A nanobody against putative protein p31

The surface this nanobody covers on putative protein p31, from Acyrthosiphon pisum secondary endosymbiont phage 1, is assembled from strands, helices and the loops between them. Aromatic and aliphatic side chains form nonpolar patches, bordered by polar loops rich in asparagine.

The target sequence is: MEIKVIENIEQFYRFFTDKAKVGYAMENNGEYQLKNNQLYVGVYEGLMLVGFFSIEFIRNKLIEVHPVFEPGFRGQYALAATKRFSNWLINNIHFSTVITYVPEKTPWGKVICQLMKMRKVGVIDNALTAGHHQINMTLYQVTKEELVNGWKQRR

The starting nanobody, a VHH of 116 residues, is: QLQLVESGGGLVQAGGSMRLSCAASGTKFEYYMGWHRQAPGKQRELVAKISFLLADYDDSVKGRFTISRDNTKNTVYLQMNSLKVEDTAVYYCAAERISDPGEYYWGQGTQVTVSS

Co-folded model of the target and the binder:
């Protein structure tokens, strides 16, 4: 497993055009669009991109992070990748707080947030539209200090 | 603090090529990186801007200039081909904070002079 900034747009683009891989993260099962205001950090098995983290810069020192993984990589692999990514984030990005939100239909995301010791901030009702259904999202947060201390002290 | 240091400017004949470099110090992932230029008596204008995967260019330089970013060297490049006299300007490396558009950090500038 290797964590690095995605620099190959063709490899990244092929990952995102496969609705079977990313459709669960997209509103209305839509096609994911590459955004110029986001940094993408890839998770690699050899040369294969199997997942990534998107980083959106919301405010000075406030960032929003979302994991996206192939179906076979969403369990303990995604947790291990998230632990490696949190170390990369601490060493490479200037931030005080990370936020994320998890659709209620992605229980593996909620489990990862809990295992990462992220604090539940609340539930955003009807935050995601999927076809004829509205889906709630749970908002989580963690500070840089909590990330640094959480892995060393409370296991 | 983010610091930007340009290099590579100078005198070149029209039709020639030149590569500008910008070495950044400090954290750079919070910024769009780019190049602006200021000709005598004119306002500073955007030439090229790059996020991590996407580049954007002023129409006057499309097809002639290429911006690139090397995250391992913390360096941004501007390859300038088919140079014209109207490209004569002071070229500034710029970092624009992604979360607050319009917040810029500037290099010292490097003179590019294109002679006919």
């Amino acid at each position: 497993m290797e964590i690095k900034v995605i620099e190959n747009i063709e490899q990244f683009y092929r990952f995102f055009t496969d609705k079977a891989k990313v459709g669960y993260a997209m509103e209305n099962n839509g096609e994911y669009q590459l955004k110029n205001n986001q940094l993408y950090v890839g998770v690699y098995e050899g040369l294969m991109l199997v997942g990534f983290f998107s980083i959106e810069f919301i405010r000075n020192k406030l960032i929003e992070v979302h994991p996206v993984f192939e179906p076979g990589f969403r369990g303990q692999y995604a947790l291990a990748a998230t632990k490696r990514f949190s170390n990369w984030l601490i060493n490479n990005i200037h931030f005080s707080t990370v936020i994320t939100y998890v659709p209620e239909k992605t229980p593996w995301g909620k489990v990862i947030c809990q295992l990462m010791k992220m604090r539940k901030v609340g539930v955003i009702d009807n935050a995601l539209t999927a076809g004829h259904h509205q889906i709630n999202m749970t908002l989580y947060q963690v500070t840089k200090e909590e990330l640094v201390n959480g892995w060393k002290q409370r296991r | 603090q983010l610091q930007l240091v340009e290099s590579g400017g100078g005198l070149v004949q029209a039709g020639g090529s030149m590569r500008l470099s910008c070495a950044a110090s400090g954290t750079k992932f919070e910024y769009y990186m780019g190049w602006h230029r200021q000709a005598p008596g004119k306002q500073r204008e955007l030439v090229a801007k790059i996020s991590f995967l996407l580049a954007d260019y002023d129409d006057s330089v499309k097809g002639r200039f290429t911006i690139s970013r090397d995250n391992t060297k913390n360096t941004v490049y501007l390859q300038m081909n088919s140079l014209k006299v109207e490209d004569t300007a002071v070229y500034y490396c710029a970092a624009e904070r992604i979360s607050d558009p319009g917040e810029y950090y500037w290099g010292q500038g490097t003179q590019v002079t294109v002679s006919s």

Numbering is sequential along each chain and follows no antibody scheme. Every structure and binding outcome here comes from computation, with no experimental data behind it.

In the starting model, the binder's CDR1 sets Phe29 against the target's Val5, Leu39, Trp88, Asn92 and Ile93. CDR2 lies along the target's Leu34 to Leu39 stretch, and CDR3 reaches the target's Phe57, Arg59 and Asn60. Each mutant is made from, and compared with, the best design so far, which I call the working design.

Following the replacement of glutamate 30 with methionine in CDR1, the complex is predicted to be less stable. Glu30 rests against the target's Phe57 and hydrogen bonds to the backbone of its His94, whereas Met30 cannot be placed reliably. Methionine has similar reach but no carboxylate, so losing that bond is a plausible cause.

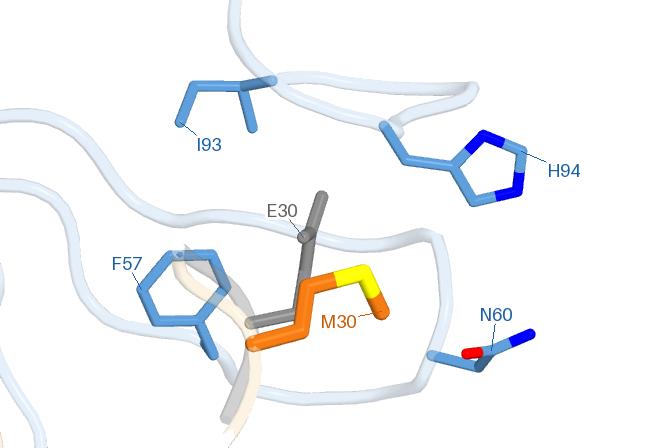
Glutamate 30 to methionine, with the old side chain gray, the new one orange and the target's Phe57, Asn60, Ile93 and His94 blue. These views use one predicted model apiece and draw its polar contacts as dashes; the text counts only contacts that most of the models share.

Changing the binder's glutamate 30 to serine undermines the modelled interaction. No dependable geometry emerges for Ser30. Its hydroxyl can form hydrogen bonds, but the side chain is probably too short to span the target's Phe57 and His94 backbone as glutamate does.

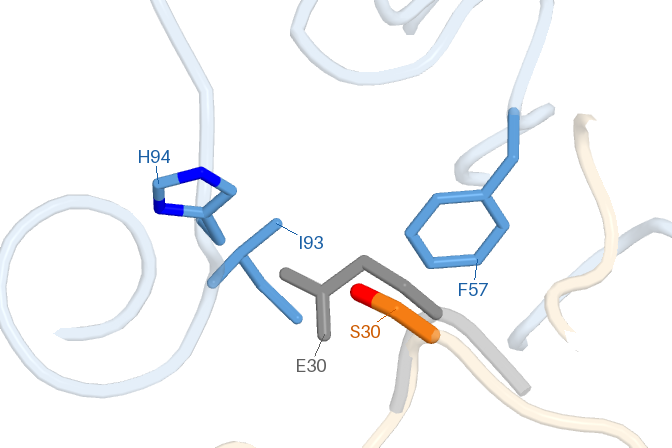
Glutamate 30 to serine, with the target's Phe57, Ile93 and His94.

Introduced into CDR3, serine 99 to glycine is a slight setback for predicted binding. Ser99 lies against the target's Phe57 and Arg59, while glycine only grazes the stretch from Phe57 to Asn60. The binder's Tyr32 gains a hydrogen bond to the target's Asn36, which apparently does not quite repay the lost packing.

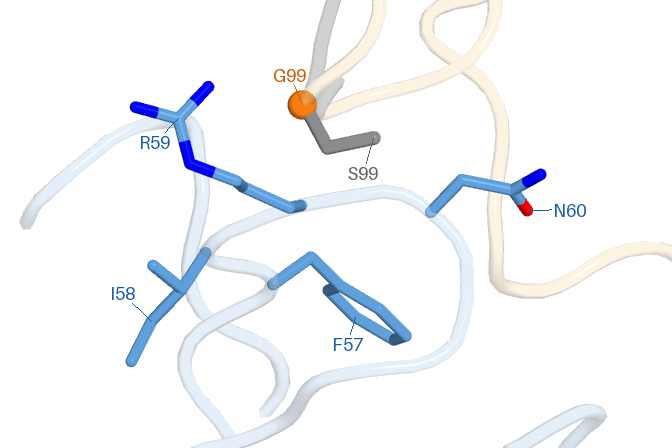
Serine 99 to glycine, with the target's Phe57, Ile58, Arg59 and Asn60.

For serine 51 to leucine, in CDR2, the computed affinity is compromised. Ser51 sits against the target's Asn36, and the leucine's placement is uncertain. A branched hydrocarbon may be a poor match for this polar loop, since it has nothing to offer the nearby amides.

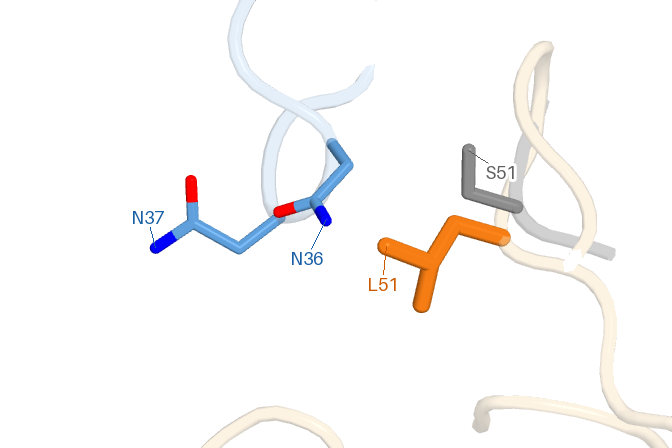
Serine 51 to leucine, with the target's Asn36 and Asn37.

The phenylalanine 29 to methionine mutant has a lower predicted affinity. The original CDR1 ring occupies the largely nonpolar patch around the target's Leu39, Trp88 and Ile93, and the model gives no trustworthy position for methionine. I suspect that a flexible chain cannot stand in for a broad, rigid ring.

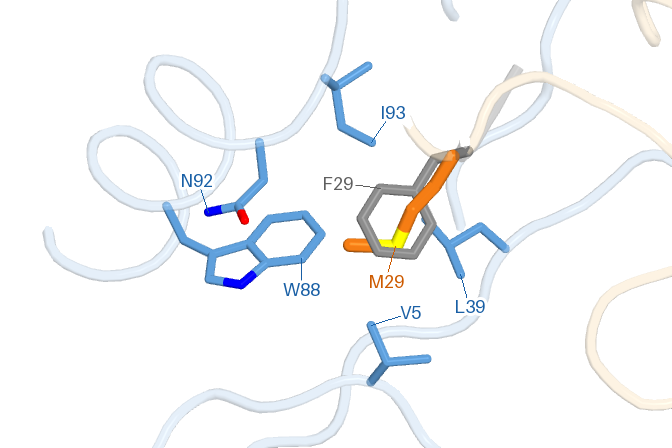
Phenylalanine 29 to methionine, with the target's Val5, Leu39, Trp88, Asn92 and Ile93.

Carrying glutamate 30 to isoleucine, the binder is expected to bind far worse than the working design. The new arrangement is too uncertain to assign contacts. Isoleucine cannot reproduce glutamate's bond to the backbone of the target's His94, and branching so close to the main chain may also disturb CDR1.

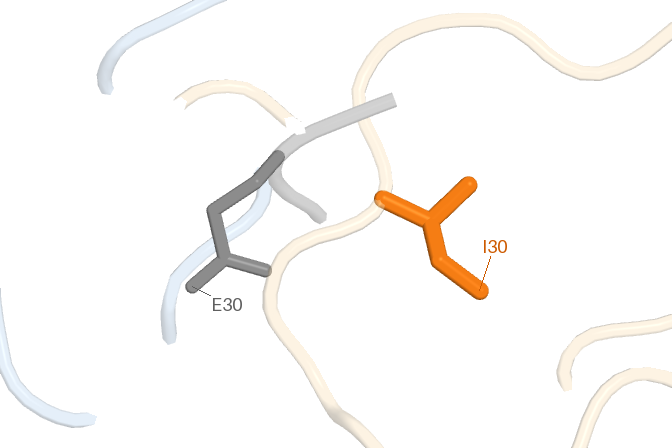
Glutamate 30 to isoleucine, with the old binder laid onto the new pose and no target residue near enough to draw.

After the binder's phenylalanine 29 changes to leucine, the modelled complex is less stable. Leu29 has no reliable placement on the patch around the target's Trp88. As with methionine, hydrophobicity alone seems insufficient, which points to the size or flatness of the ring.

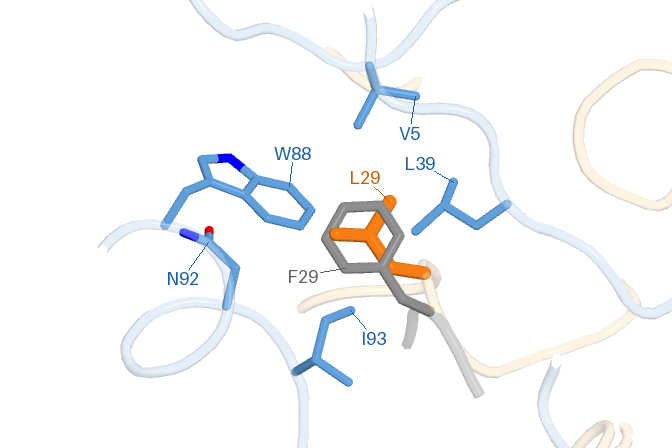
Phenylalanine 29 to leucine, with the target's Val5, Leu39, Trp88, Asn92 and Ile93.

Changing the binder's glutamate 30 to tyrosine severely undermines the predicted interaction. A ring might in principle stack on the target's Phe57, but no convincing pose appears. With small, flexible, branched and aromatic replacements all falling short, glutamate's combination of reach and a carboxylate is probably what suits this spot.

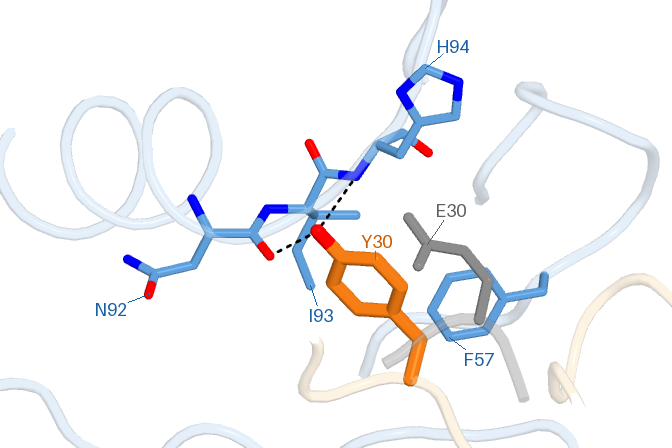
Glutamate 30 to tyrosine, with the target's Phe57, Asn92, Ile93 and His94.

Introduced into CDR2, serine 51 to histidine is an improvement for predicted binding. Where serine simply touches the target's Asn36, histidine hydrogen bonds to the backbone of its Gln38. Next door, the binder's Phe52 trades contact with the target's Gln38 for Val5. Given the leucine result, the benefit probably comes from a longer side chain that is also polar. His51 joins the working design.

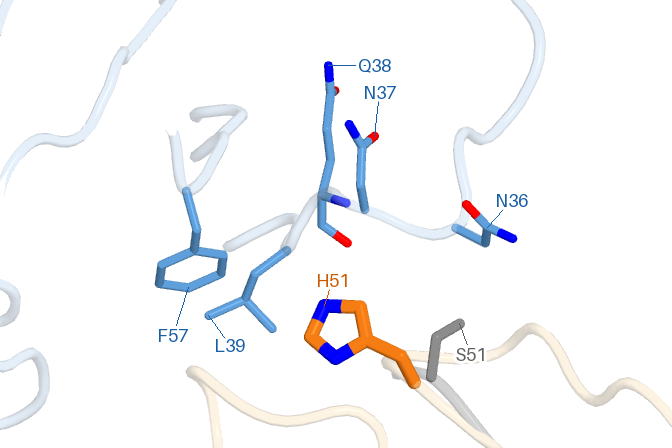
Serine 51 to histidine, with the target's Asn36, Asn37, Gln38, Leu39 and Phe57.

For phenylalanine 29 to tyrosine, in CDR1, the computed affinity is improved. Tyrosine keeps the ring's contacts with the target's Val5, Leu39, Trp88 and Ile93, and recovers one with Asn92 that was present at the start but absent from the working design. The hydroxyl may suit the polar rim of the patch, although no hydrogen bond is seen. Tyr29 is carried forward.

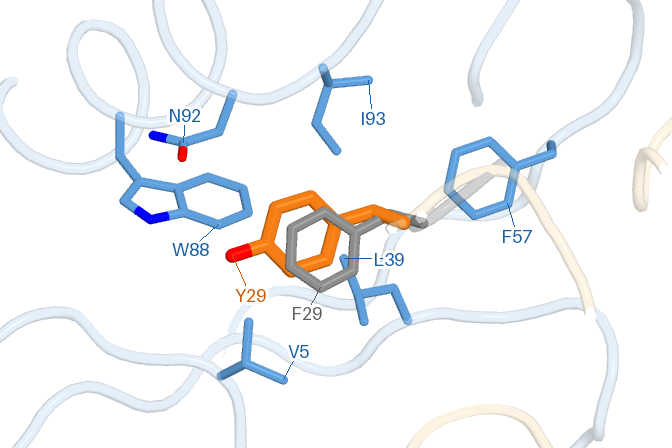
Phenylalanine 29 to tyrosine, with the target's Val5, Leu39, Phe57, Trp88, Asn92 and Ile93.

The aspartate 100 to threonine mutant shows a slight increase in predicted affinity. In CDR3, Asp100 only brushes the target's Asn60, whereas threonine hydrogen bonds to it. The binder's Ser99 also gains a bond to Asn60 while its Arg97 loses one, and that exchange may be why the benefit is small. Thr100 enters the working design.

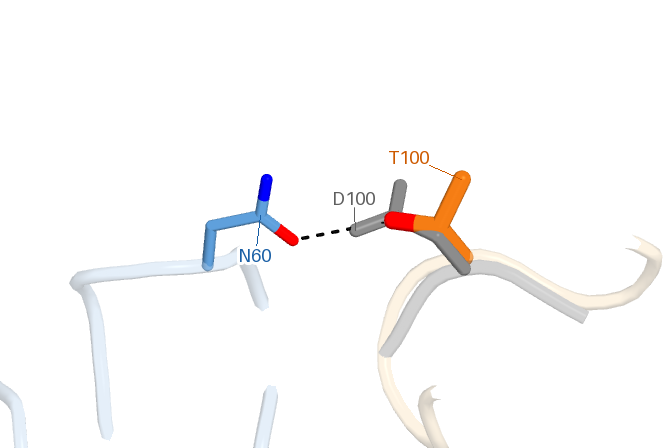
Aspartate 100 to threonine, with the target's Asn60.

Carrying arginine 97 to tyrosine in CDR3, the binder is predicted to bind worse than the working design. Arg97 still leans on the target's Asn60, but tyrosine finds no lasting partner. In CDR2, His51 and Asp56 lose their hydrogen bonds to the target's Gln38 backbone and Asn36, and Leu54 leaves the target's Lys35. New contacts from the binder's Thr27 and Glu30 to the target's His94 seem not to compensate.

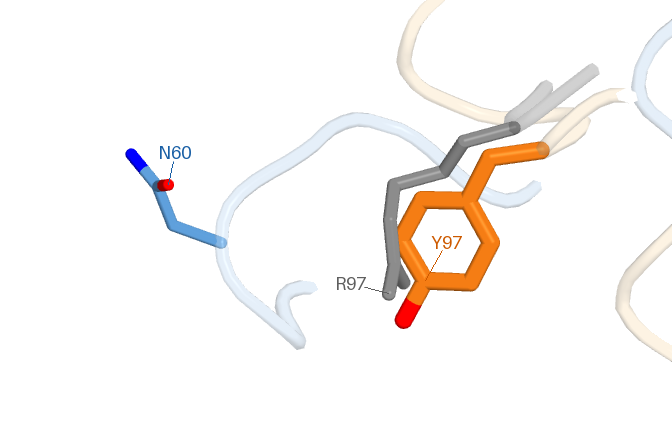
Arginine 97 to tyrosine, with the target's Asn60.

Following the change of leucine 54 to serine in CDR2, the modelled complex is about equally stable. Leucine's packing along the target's Leu34, Lys35 and Asn36 gives way to a hydrogen bond with Asn36. The binder's Tyr32 gains a bond to that residue's backbone, while its Asp56 loses a bond to Asn36 and its Asn71 stops packing against the target's Glu7. The changes appear to cancel, and the working design keeps Leu54.

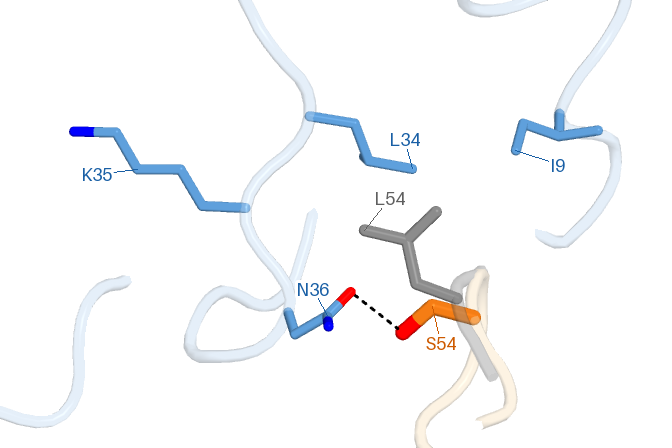
Leucine 54 to serine, with the target's Ile9, Leu34, Lys35 and Asn36.

Changing isoleucine 98 to phenylalanine in CDR3 greatly weakens the predicted interaction. Both side chains touch the target's Asn37 and Phe57, so the visible differences lie elsewhere. The binder's Glu30 and Thr100 lose their hydrogen bonds to the target's His94 backbone and Asn60, and its Tyr29 leaves the target's Val5. The binder's Tyr32 and Phe52 do gain contacts, with the target's Asn36 backbone and Glu7, but the larger ring may be levering CDR1 and CDR3 out of position.

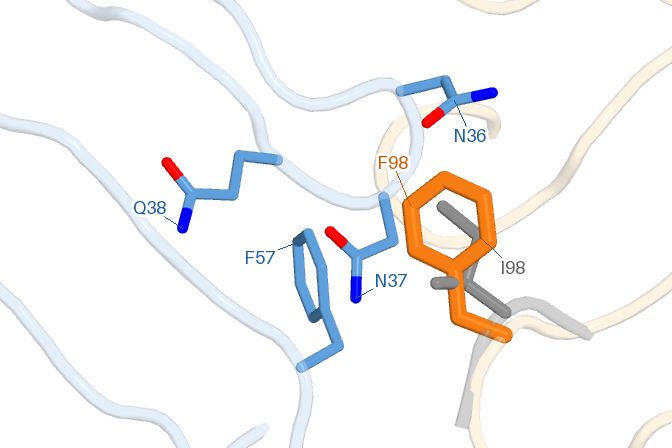
Isoleucine 98 to phenylalanine, with the target's Asn36, Asn37, Gln38 and Phe57.

Introduced into CDR2, leucine 53 to tyrosine is a setback for predicted binding. Leucine nestles among the target's Ile6, Glu7, Ile9, Phe12, Leu34 and Tyr40. Tyrosine hydrogen bonds to the backbones of Ile6 and Tyr40, but stays packed only against Leu34 and Tyr40. Elsewhere the binder gains contacts with the target's Asn36 and Asn60, while its Tyr29 loses the target's Trp88 and Asn92, and its Leu54 loses Lys35. The new bonds seem to be worth less than the snug fit they displace.

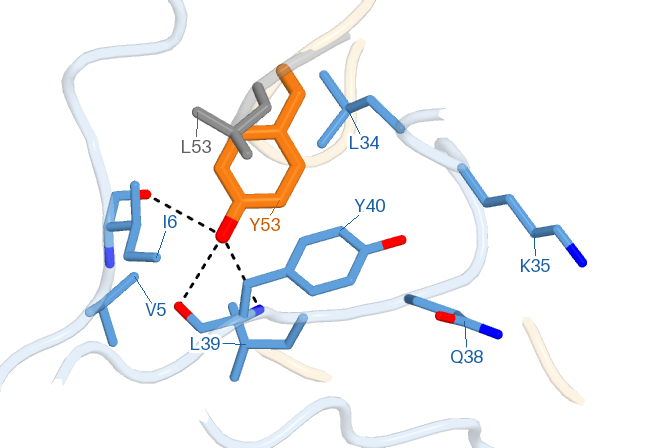
Leucine 53 to tyrosine, with the target's Val5, Ile6, Leu34, Lys35, Gln38, Leu39 and Tyr40.

For leucine 54 to valine, in CDR2, the computed affinity is essentially unaltered. The shorter side chain keeps the target's Asn36 but gives up Leu34 and Lys35, and the binder's Leu53 loses touch with the target's Ile9. Together with the serine result, this suggests that leucine's extra packing at position 54 contributes little. The working design stays as it is.

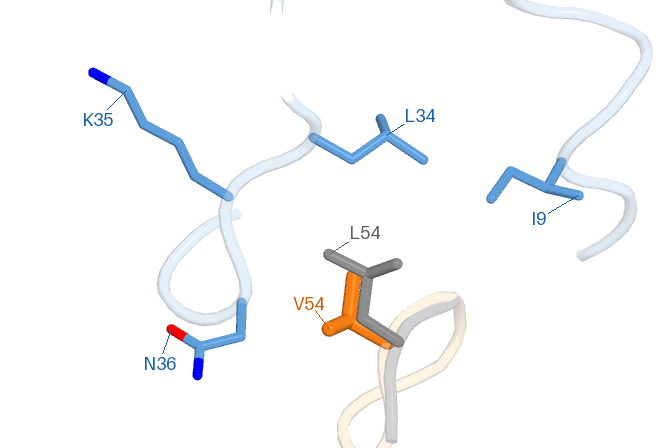
Leucine 54 to valine, with the target's Ile9, Leu34, Lys35 and Asn36.

The best design overall combines serine 51 to histidine, phenylalanine 29 to tyrosine and aspartate 100 to threonine. It is predicted to bind far better than the starting nanobody, although confidence in its modelled interface is only moderate.

Its sequence is: QLQLVESGGGLVQAGGSMRLSCAASGTKYEYYMGWHRQAPGKQRELVAKIHFLLADYDDSVKGRFTISRDNTKNTVYLQMNSLKVEDTAVYYCAAERISTPGEYYWGQGTQVTVSS

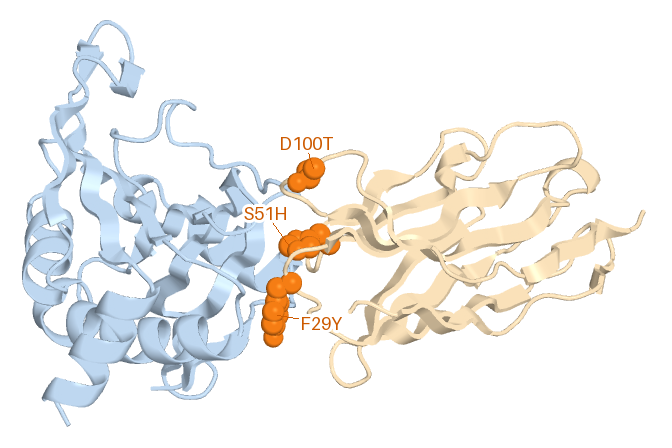
The whole final complex, with the target pale blue, the binder pale orange and the side chains that differ from the start as orange spheres.

Against this target, the predictions favor a binder that fits the nonpolar patches closely and reaches the backbone beside them with polar groups. In CDR1, that means an aromatic ring at position 29, preferably tyrosine, on the patch around the target's Trp88, and glutamate at 30 for the target's His94 backbone. In CDR2, it means histidine at 51 for the target's Gln38 backbone and leucine at 53 for the cluster around its Phe12 and Leu34, while position 54 accepts leucine, valine or serine. In CDR3, the models prefer isoleucine at 98 against the target's Phe57 and arginine at 97 beside its Asn60, with milder preferences for serine at 99 and threonine at 100, both of which hydrogen bond to that asparagine.

The predictions argue against giving up the binder's ring at 29 or its glutamate at 30, against leucine at 51, and against bulky aromatics at 53, 97 or 98. Each of those aromatic replacements comes with lost contacts in another loop, so a local gain is best weighed against what happens across the whole interface.